# Substitutions in a nanobody directed at an Actinomycetota virulence factor domain-containing protein

Target sequence, possibly a single domain of the protein: MPRGSNEVIVIMWRDIPAQVNAQMGRERKQVQLNEKFQRAIDRAKRKAHIYTAEEDIAQWRRVSSPLVGDMAEAAQREADRLDNEYSRERLGKLAFAGGFEADINDDEFTNQELLDLEELEEN

Starting nanobody (VHH), 117 residues: QWQLVESGGGLVQAGGSLRLSCTASGFIDEDTTMGWYRQTAGNEREWVAFILFDVLTKYADSVKGRFTISRDNAKNTVYLQMNSLKPEDTAVYYCAAAEAGDEDFSWGQGTPVTVSS

Here is the predicted structure of the unmutated complex.
């Protein structure tokens, strides 16, 4: 892509968003995501038995897209989009599946498990 | 296959600060993970912090709020700013590097830090 490509970068742990950054040249702007995302990641790590830093490091990836408009505004728009796309229920299902969307099995959820997913909000 | 050289260790009183540096020889980019571990006598190396993609920082619970990892790609250098040091932070600190998705780290020789009470 052209020199000085500007990007919005989503950092993922498996299929769970963790962090949003905008990059313009050497400037960077980070936008904080709702705490529900980190809570889901922490639970997914325990479910997947990811205990060492070495195992954890292998799970991170970045997803980039073109930056449109102001850097801070673009990063905030992406954070808002992610917040809306990933409900607490969705994050609970991801966490229970160990962080991979493909491993979600809706037949495994019961009323108690749905209550447990809703309790992520209260922590 | 980086050569990693740590510096900045030493003796400091509790409550003090130190800044560790680690300079890498060889190519590094935003997909090169850099981090810090520490080791006390009789124990295995313990993860302290890492930085990925130049923008993601993570810390062990025992150092959150006191230690800050940062990186200067122009100098191929990663730093660990250690504030509010405690005697429990006494250890040999090792710099580590790996490519994203790789579990095999390259290691530095270590720099000893002693925090006296």
């Amino acid at each position: 892509m052209p020199r000085g490509s500007n990007e919005v970068i989503v950092i993922m742990w498996r299929d769970i968003p963790a962090q949003v950054n905008a990059q313009m040249g050497r400037e960077r702007k980070q936008v904080q995501l709702n705490e529900k995302f980190q809570r889901a990641i922490d639970r997914a790590k325990r479910k997947a038995h990811i205990y060492t830093a070495e195992e954890d490091i292998a799970q991170w990836r970045r997803v980039s897209s073109p930056l449109v408009g102001d850097m801070a505004e673009a990063a905030q728009r992406e954070a808002d989009r992610l917040d809306n796309e990933y409900s607490r229920e969705r994050l609970g299902k991801l966490a229970f599946a160990g962080g991979f969307e493909a491993d979600i099995n809706d037949d495994e959820f019961t009323n108690q498990e749905l209550l447990d997913l809703e309790e992520l909000e209260e922590n | 296959q980086w050569q990693l050289v740590e510096s900045g260790g030493g003796l400091v009183q509790a409550g003090g600060s130190l800044r560790l540096s680690c300079t890498a020889s060889g190519f590094i980019d935003e997909d090169t993970t850099m981090g810090w571990y520490r080791q006390t006598a009789g124990n295995e190396r313990e993860w302290v912090a890492f930085i990925l993609f130049d923008v993601l920082t993570k810390y062990a619970d025992s150092v959150k709020g006191r230690f800050t990892i940062s990186r200067d790609n122009a100098k191929n250098t990663v730093y660990l700013q250690m504030n509010s040091l405690k005697p429990e932070d006494t250890a040999v600190y090792y710099c580590a590097a790996a490519e994203a998705g790789d579990e095999d780290f390259s290691w530095g020789q270590g720099t000893p830090v002693t925090v006296s009470s």

The site spans a helix, carrying target A53, E54 and I57, and neighboring strands, carrying target I11, Q19, N21, R28 and W60 to R62. In the starting design, binder CDR2 lies across the strands and reaches target I57. Binder D31 in CDR1 forms a salt bridge with target R62, while framework residues Y37 and W47 meet the helix.

All structures and binding outcomes described here are computed, and none is an experimental measurement. Numbering is sequential along each chain, and residues belong to the binder unless marked as the target's. Each variant is built on and compared with the reference, the best design up to that point.

## F50R+F105H

The F50R+F105H variant ranks far lower than the starting design. In the reference, F50 of CDR2 rests against target I57, while F105 of CDR3 has no lasting contact. The variant cannot be placed reliably on the target. A charged arginine beside an isoleucine is a plausible cause, although the two substitutions are not separated.

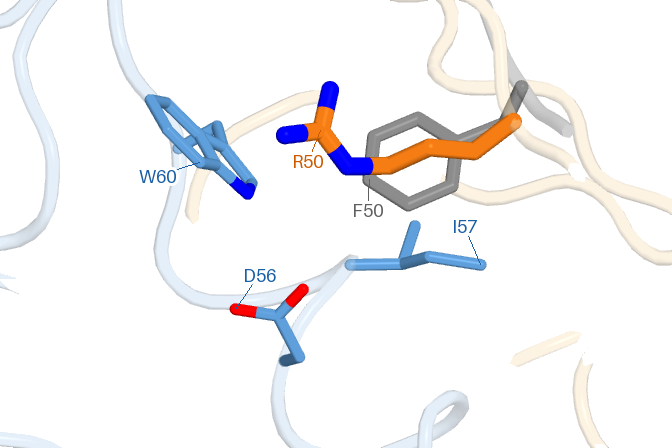
F50R beside target D56, I57 and W60, with the old side chain in gray, the new one in orange and target residues in blue. These views use one predicted model apiece and draw its polar contacts as dashes; the discussion ignores those that don't recur across predictions.

## D54G+F105V

With D54G+F105V, predicted binding is weaker. D54 in CDR2 lies against target R28 and forms a salt bridge with it, whereas glycine keeps no stable contact. V105 gains only a glancing touch on target E54. Loss of the charge pair is a likely explanation, but the valine may contribute.

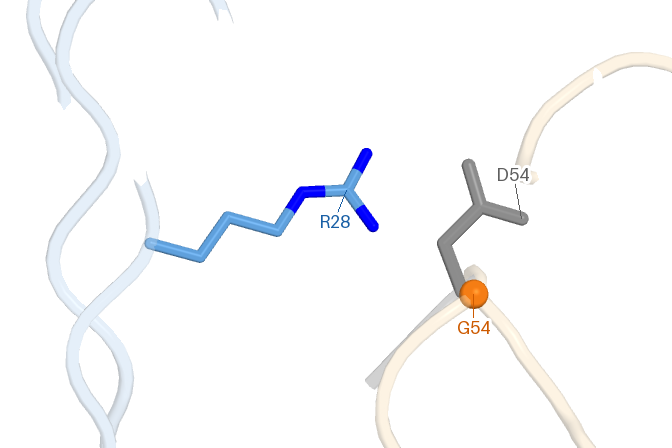
D54G next to target R28.

## L56I+G101F

L56I+G101F is disfavored by the calculation. L56 in CDR2 sits against target W60, while isoleucine only grazes target I11, Q19 and W60. In CDR3, G101 brushes target A58, and its phenylalanine replacement reaches target W60 and R61. F50 also gains contact with target A53. Looser packing at position 56, or the loss of a flexible glycine, may outweigh these additions.

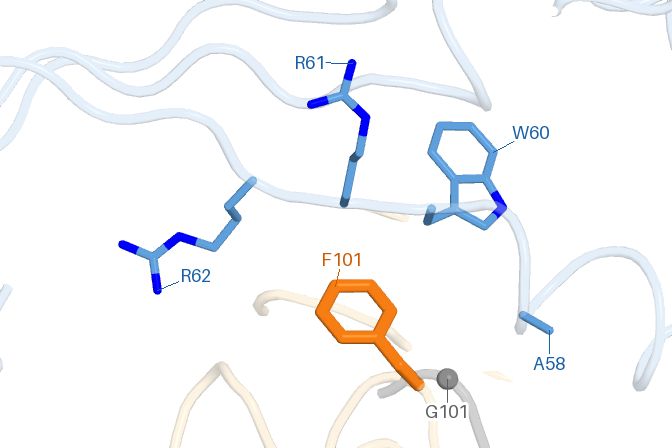
G101F with target A58, W60, R61 and R62.

## F53G+V55I

The CDR2 variant F53G+V55I is predicted to bind far worse. F53 normally nestles among target I11, W60, R61 and R62, and V55 contacts target I11 and N21, with a backbone hydrogen bond to target Q19. No dependable bound structure emerges for the variant. Removing the ring probably leaves a large gap, though this pair alone cannot assign the loss.

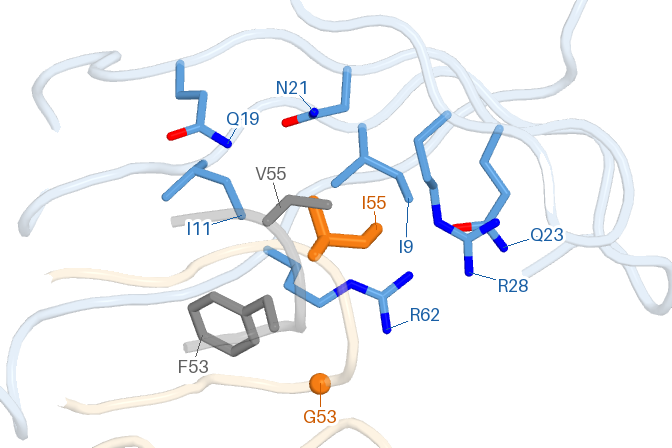
F53G+V55I among target I9, I11, Q19, N21, R28 and R62.

## F53E

F53E on its own ranks far worse. The binder's placement becomes uncertain, so the glutamate's contacts cannot be described. An acid might seem suited to target R61 and R62, but the result suggests that this spot needs a broad nonpolar face to cover target I11, W60 and the arginine side chains.

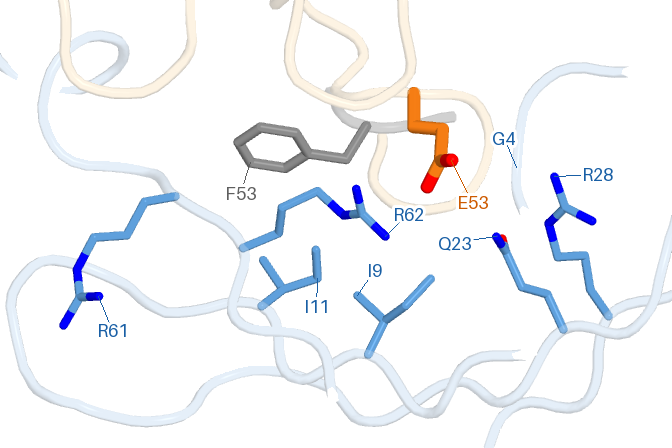
F53E surrounded by target I9, I11, Q23, R28, R61 and R62.

## K58V+G101I

Predicted binding is much weaker for K58V+G101I. K58 in CDR2 lies along target W60 in the reference, and G101 skims target A58. The variant has no trustworthy binding geometry. Valine may be too short to cover the tryptophan, isoleucine may distort CDR3, or both may apply.

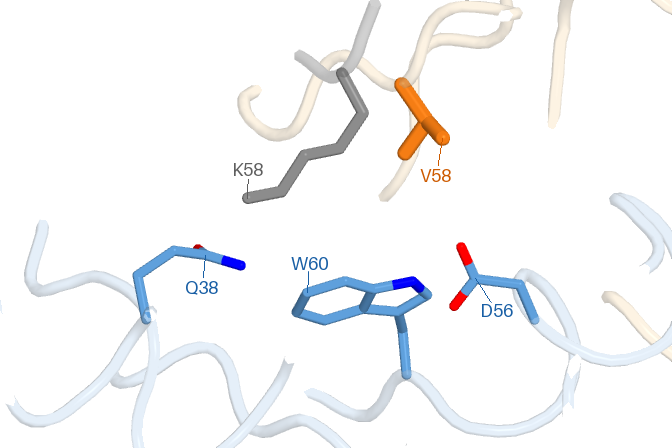
K58V near target Q38, D56 and W60.

## D31Y+D54W

The calculation strongly disfavors D31Y+D54W. The original aspartates form salt bridges, D31 with target R62 and D54 with target R28. With bulky neutral rings in their place, the complex is not predicted with confidence. Lost charge pairing and crowding are both reasonable explanations, and neither position can be singled out.

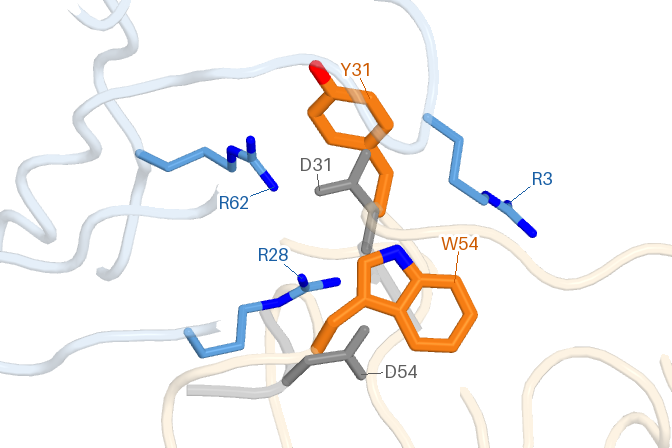
D31Y+D54W with target R3, R28 and R62.

## T33L+F50I

T33L+F50I ranks far below the reference. Both positions face target I57, which T33 of CDR1 touches lightly and F50 covers more fully. No reliable arrangement is found for the variant. Both new side chains are hydrophobic, so the result suggests that shape matters here as well as nonpolar character.

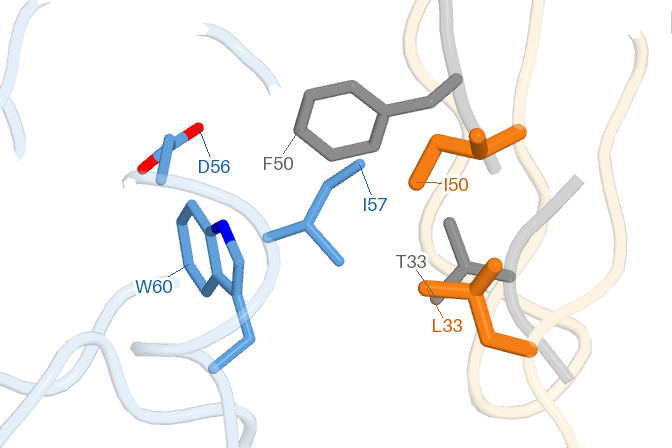
T33L+F50I around target D56, I57 and W60.

## V55I

V55I is predicted to bind better and becomes the reference. Valine contacts target I11 and N21 and makes a backbone hydrogen bond to target Q19, whereas isoleucine lies against target I9, N21 and R28. Binder N73 also gains contact with target R3. The extra carbon plausibly extends nonpolar coverage of the strands. This result also points to F53G as the damaging half of F53G+V55I.

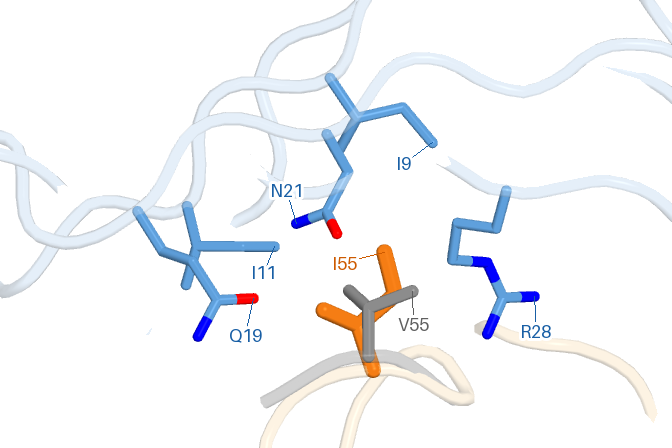
V55I against target I9, I11, Q19, N21 and R28.

## T33Y+I55Y

For T33Y+I55Y, predicted binding is far weaker. Y33 presses against target I57, Y55 keeps the isoleucine's partners and adds target I11, and F105 meets target E54. However, E30 loses its packing against target R62, L52 leaves target I57, and D54 loses a backbone hydrogen bond to target R28. The larger rings may make their own contacts by displacing their neighbors.

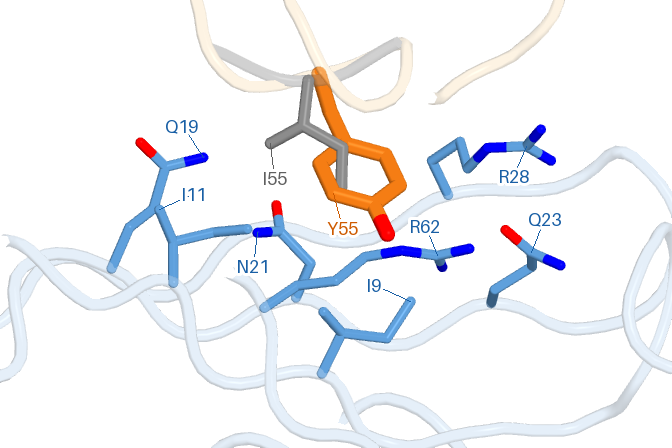
I55Y among target I9, I11, Q19, N21, R28 and R62.

## L56F+K58L

L56F+K58L ranks higher, and both substitutions join V55I in the reference. F56 keeps the leucine's contact with target W60 and extends over target I11 and Q19. L58 still covers target W60, but lacks the positive charge that lysine holds close to target K45. Broader packing and relief of repulsion could each help, and their shares are unknown.

Elsewhere, E30 gains a salt bridge with target R3, T33 settles against target I57 and E103 meets target E55, while N73 parts from target R3.

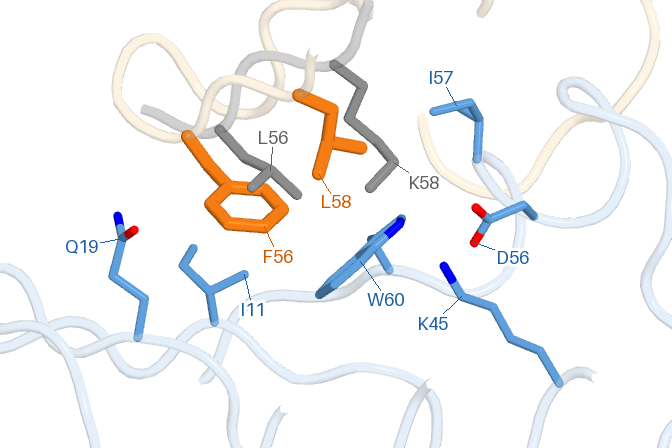
L56F+K58L with target I11, Q19, K45, D56, I57 and W60.

## D54S+D102L

D54S+D102L is predicted to bind worse. In this reference, D54 only skirts target R3, and serine makes a similarly faint contact with target R28. Position 102 in CDR3 grazes target A58 with either side chain. The clearest difference is indirect, as E30 loses its salt bridge with target R3. Removing two acids may also suit this arginine-rich site less well.

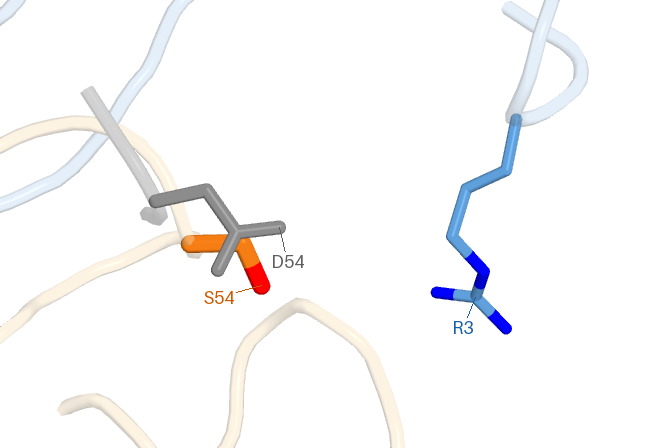
D54S near target R3.

## L52I+F56L

Combining L52I and F56L gives a variant that ranks lower. Position 52 in CDR2 contacts target I57 and W60 as either leucine or isoleucine. L56 retains target W60 but gives up target I11 and Q19. This fits a benefit from the ring at position 56, although a cost from the altered branching at 52 cannot be excluded.

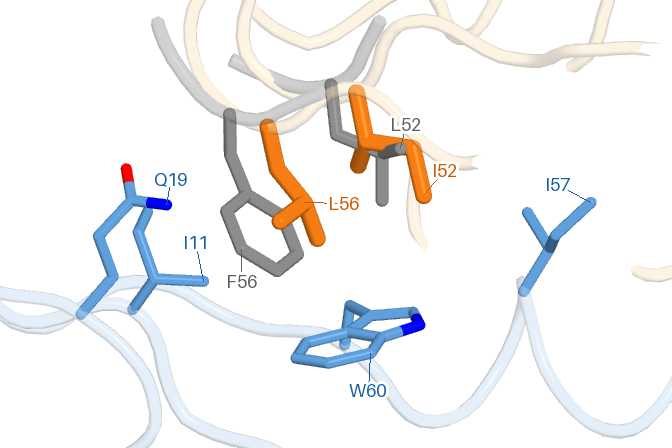
L52I+F56L beside target I11, Q19, I57 and W60.

## G101V

The single substitution G101V is strongly disfavored by the calculation. Valine, like glycine, hardly touches target A58, so the local contacts do not explain the loss. Further away, I55 gains a backbone hydrogen bond to target Q19, but E30 loses its salt bridge with target R3 and L52 separates from target I57. CDR3 may need the backbone freedom of glycine, which would also fit the variants containing G101F and G101I.

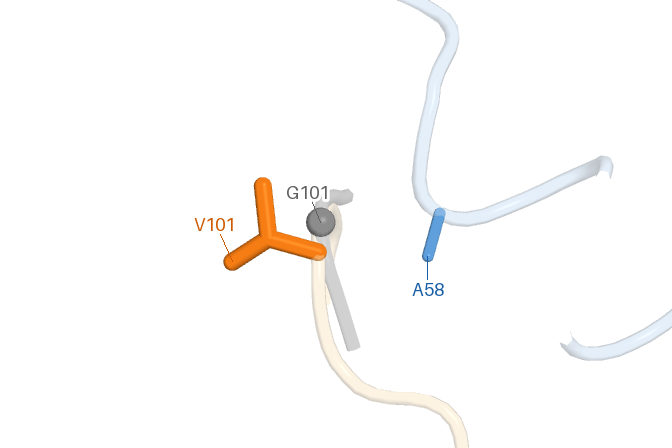
G101V next to target A58.

## F105M

F105M ranks about level with the reference and is not carried forward. F105 now lies against target E54 and I57, and methionine keeps only the latter. T33 and L52 lose their packing with target I57, while F50 gains target A53. These rearrangements appear to have little net cost.

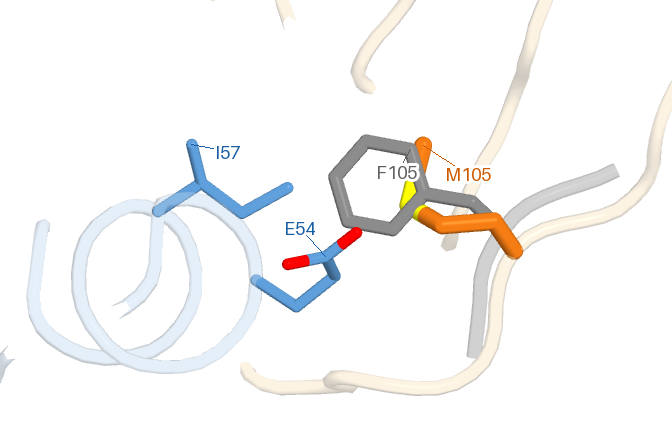
F105M with target E54 and I57.

## F105V

Predicted binding is essentially unchanged by F105V, and the reference keeps F105. The shorter valine only brushes target E54 and I57, and T33 and L52 again draw away from target I57. The phenylalanine's contacts therefore seem to contribute little. That makes D54G the likelier cause of the D54G+F105V result, although the background differs.

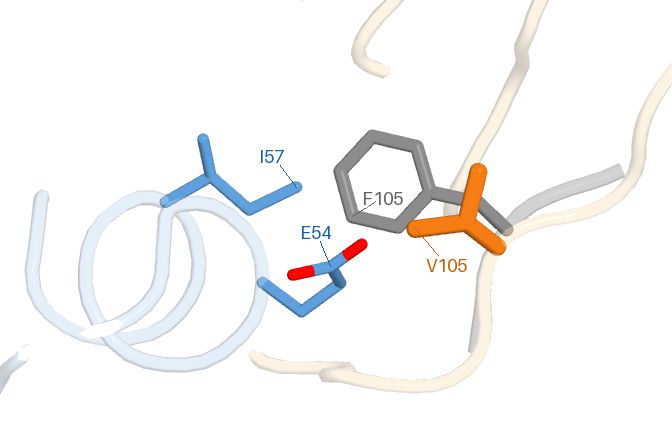
F105V with target E54 and I57.

## F53M

With F53M, the nanobody is predicted to bind much worse. Methionine meets the same partners as phenylalanine, namely target I11, W60, R61 and R62. At the helix, Y37 loses packing with target E54 and E103 with target E55, while F50 gains target A53. A flexible chain apparently cannot replace a flat, rigid ring here, even when it reaches the same residues.

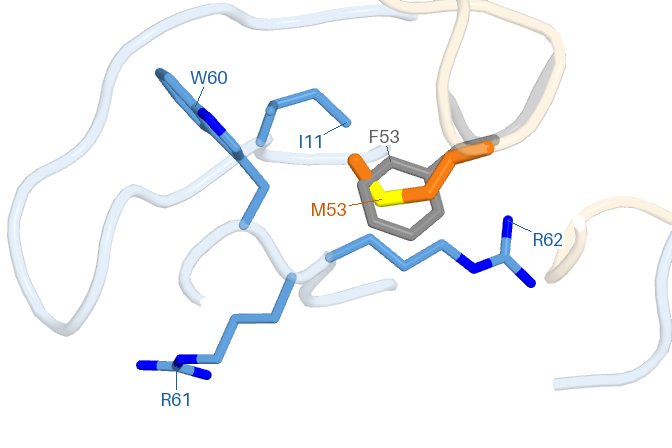
F53M among target I11, W60, R61 and R62.

## I55V

The reversion I55V ranks about the same, so I55 stays. Isoleucine in this reference contacts target I9, I11 and N21. Valine keeps target N21 and recovers the backbone hydrogen bond to target Q19, which may offset the lost packing. The earlier advantage of isoleucine seems to depend on context, perhaps because F56 now also covers target I11.

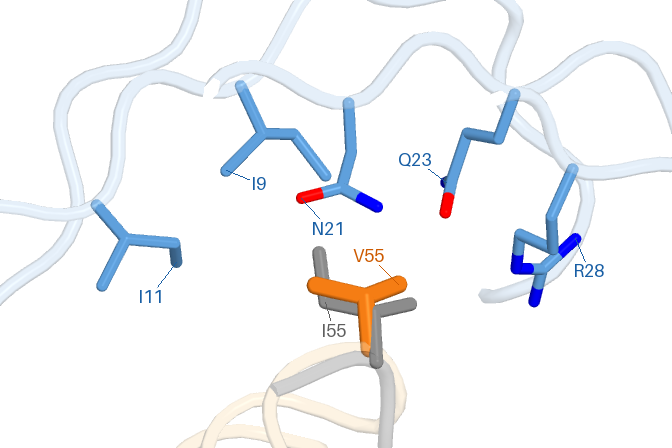
I55V against target I9, I11, N21, Q23 and R28.

## L58Y+G101R

L58Y+G101R ranks much lower. L58 covers target W60 in the reference and G101 sits just within reach of target A58, but the variant's position is too uncertain for contacts to be assigned. Given the G101V result, losing glycine could suffice, which leaves the effect of tyrosine unresolved.

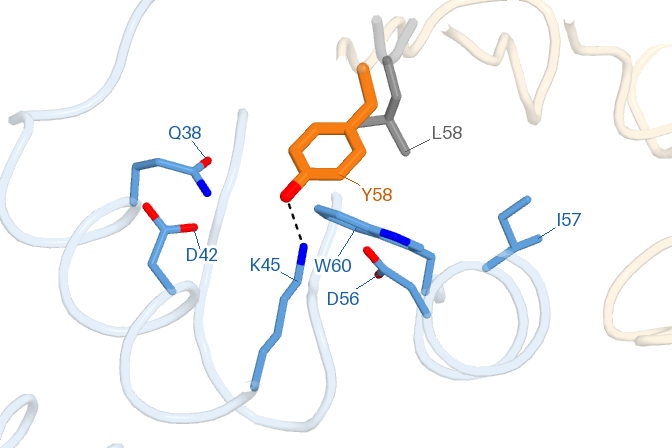
L58Y near target Q38, D42, K45, D56, I57 and W60.

## V55I+L56F+K58L

The best design overall carries V55I+L56F+K58L, all in CDR2. It ranks far higher than the starting nanobody, and its interface is predicted with confidence.

Final sequence: QWQLVESGGGLVQAGGSLRLSCTASGFIDEDTTMGWYRQTAGNEREWVAFILFDIFTLYADSVKGRFTISRDNAKNTVYLQMNSLKPEDTAVYYCAAAEAGDEDFSWGQGTPVTVSS

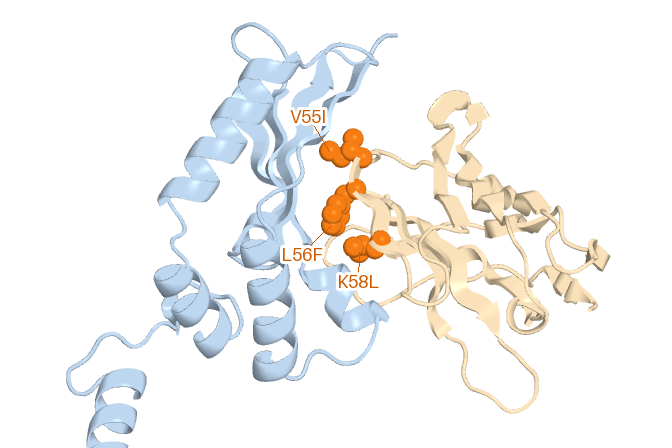
The whole final complex, with the target in pale blue, the binder in pale orange and the V55I+L56F+K58L side chains as orange spheres.

## What the predictions favor against this target

The predictions favor a hydrophobic CDR2 spread over target I11, I57 and W60. The clearest preference is for phenylalanine at binder position 53, where neither an acid nor a flexible nonpolar chain serves. F56 and L58 are favored as a pair, placing a ring over target I11, Q19 and W60 and an uncharged side chain near target K45. Position 55 suits a branched aliphatic residue, with isoleucine and valine about equal once that pair is present.

At the helix, T33, F50 and L52 surround target I57, supported by Y37 on target E54 and W47 on target A53. Acidic E30 and D31 pair with target R62, and E30 also with target R3. Variants altering T33, F50, L52, D31, D54 or D102 all rank lower, though each carries a second substitution, so the case for keeping any one of them is less direct.

In CDR3, the calculation favors glycine at 101 despite its minimal contact, whereas position 105 accepts phenylalanine, methionine or valine. The changes to avoid, on these predictions, are replacing F53 or G101, putting charge into the hydrophobic center, stripping acids from near the target's arginines, and adding large rings at 33 and 55 together.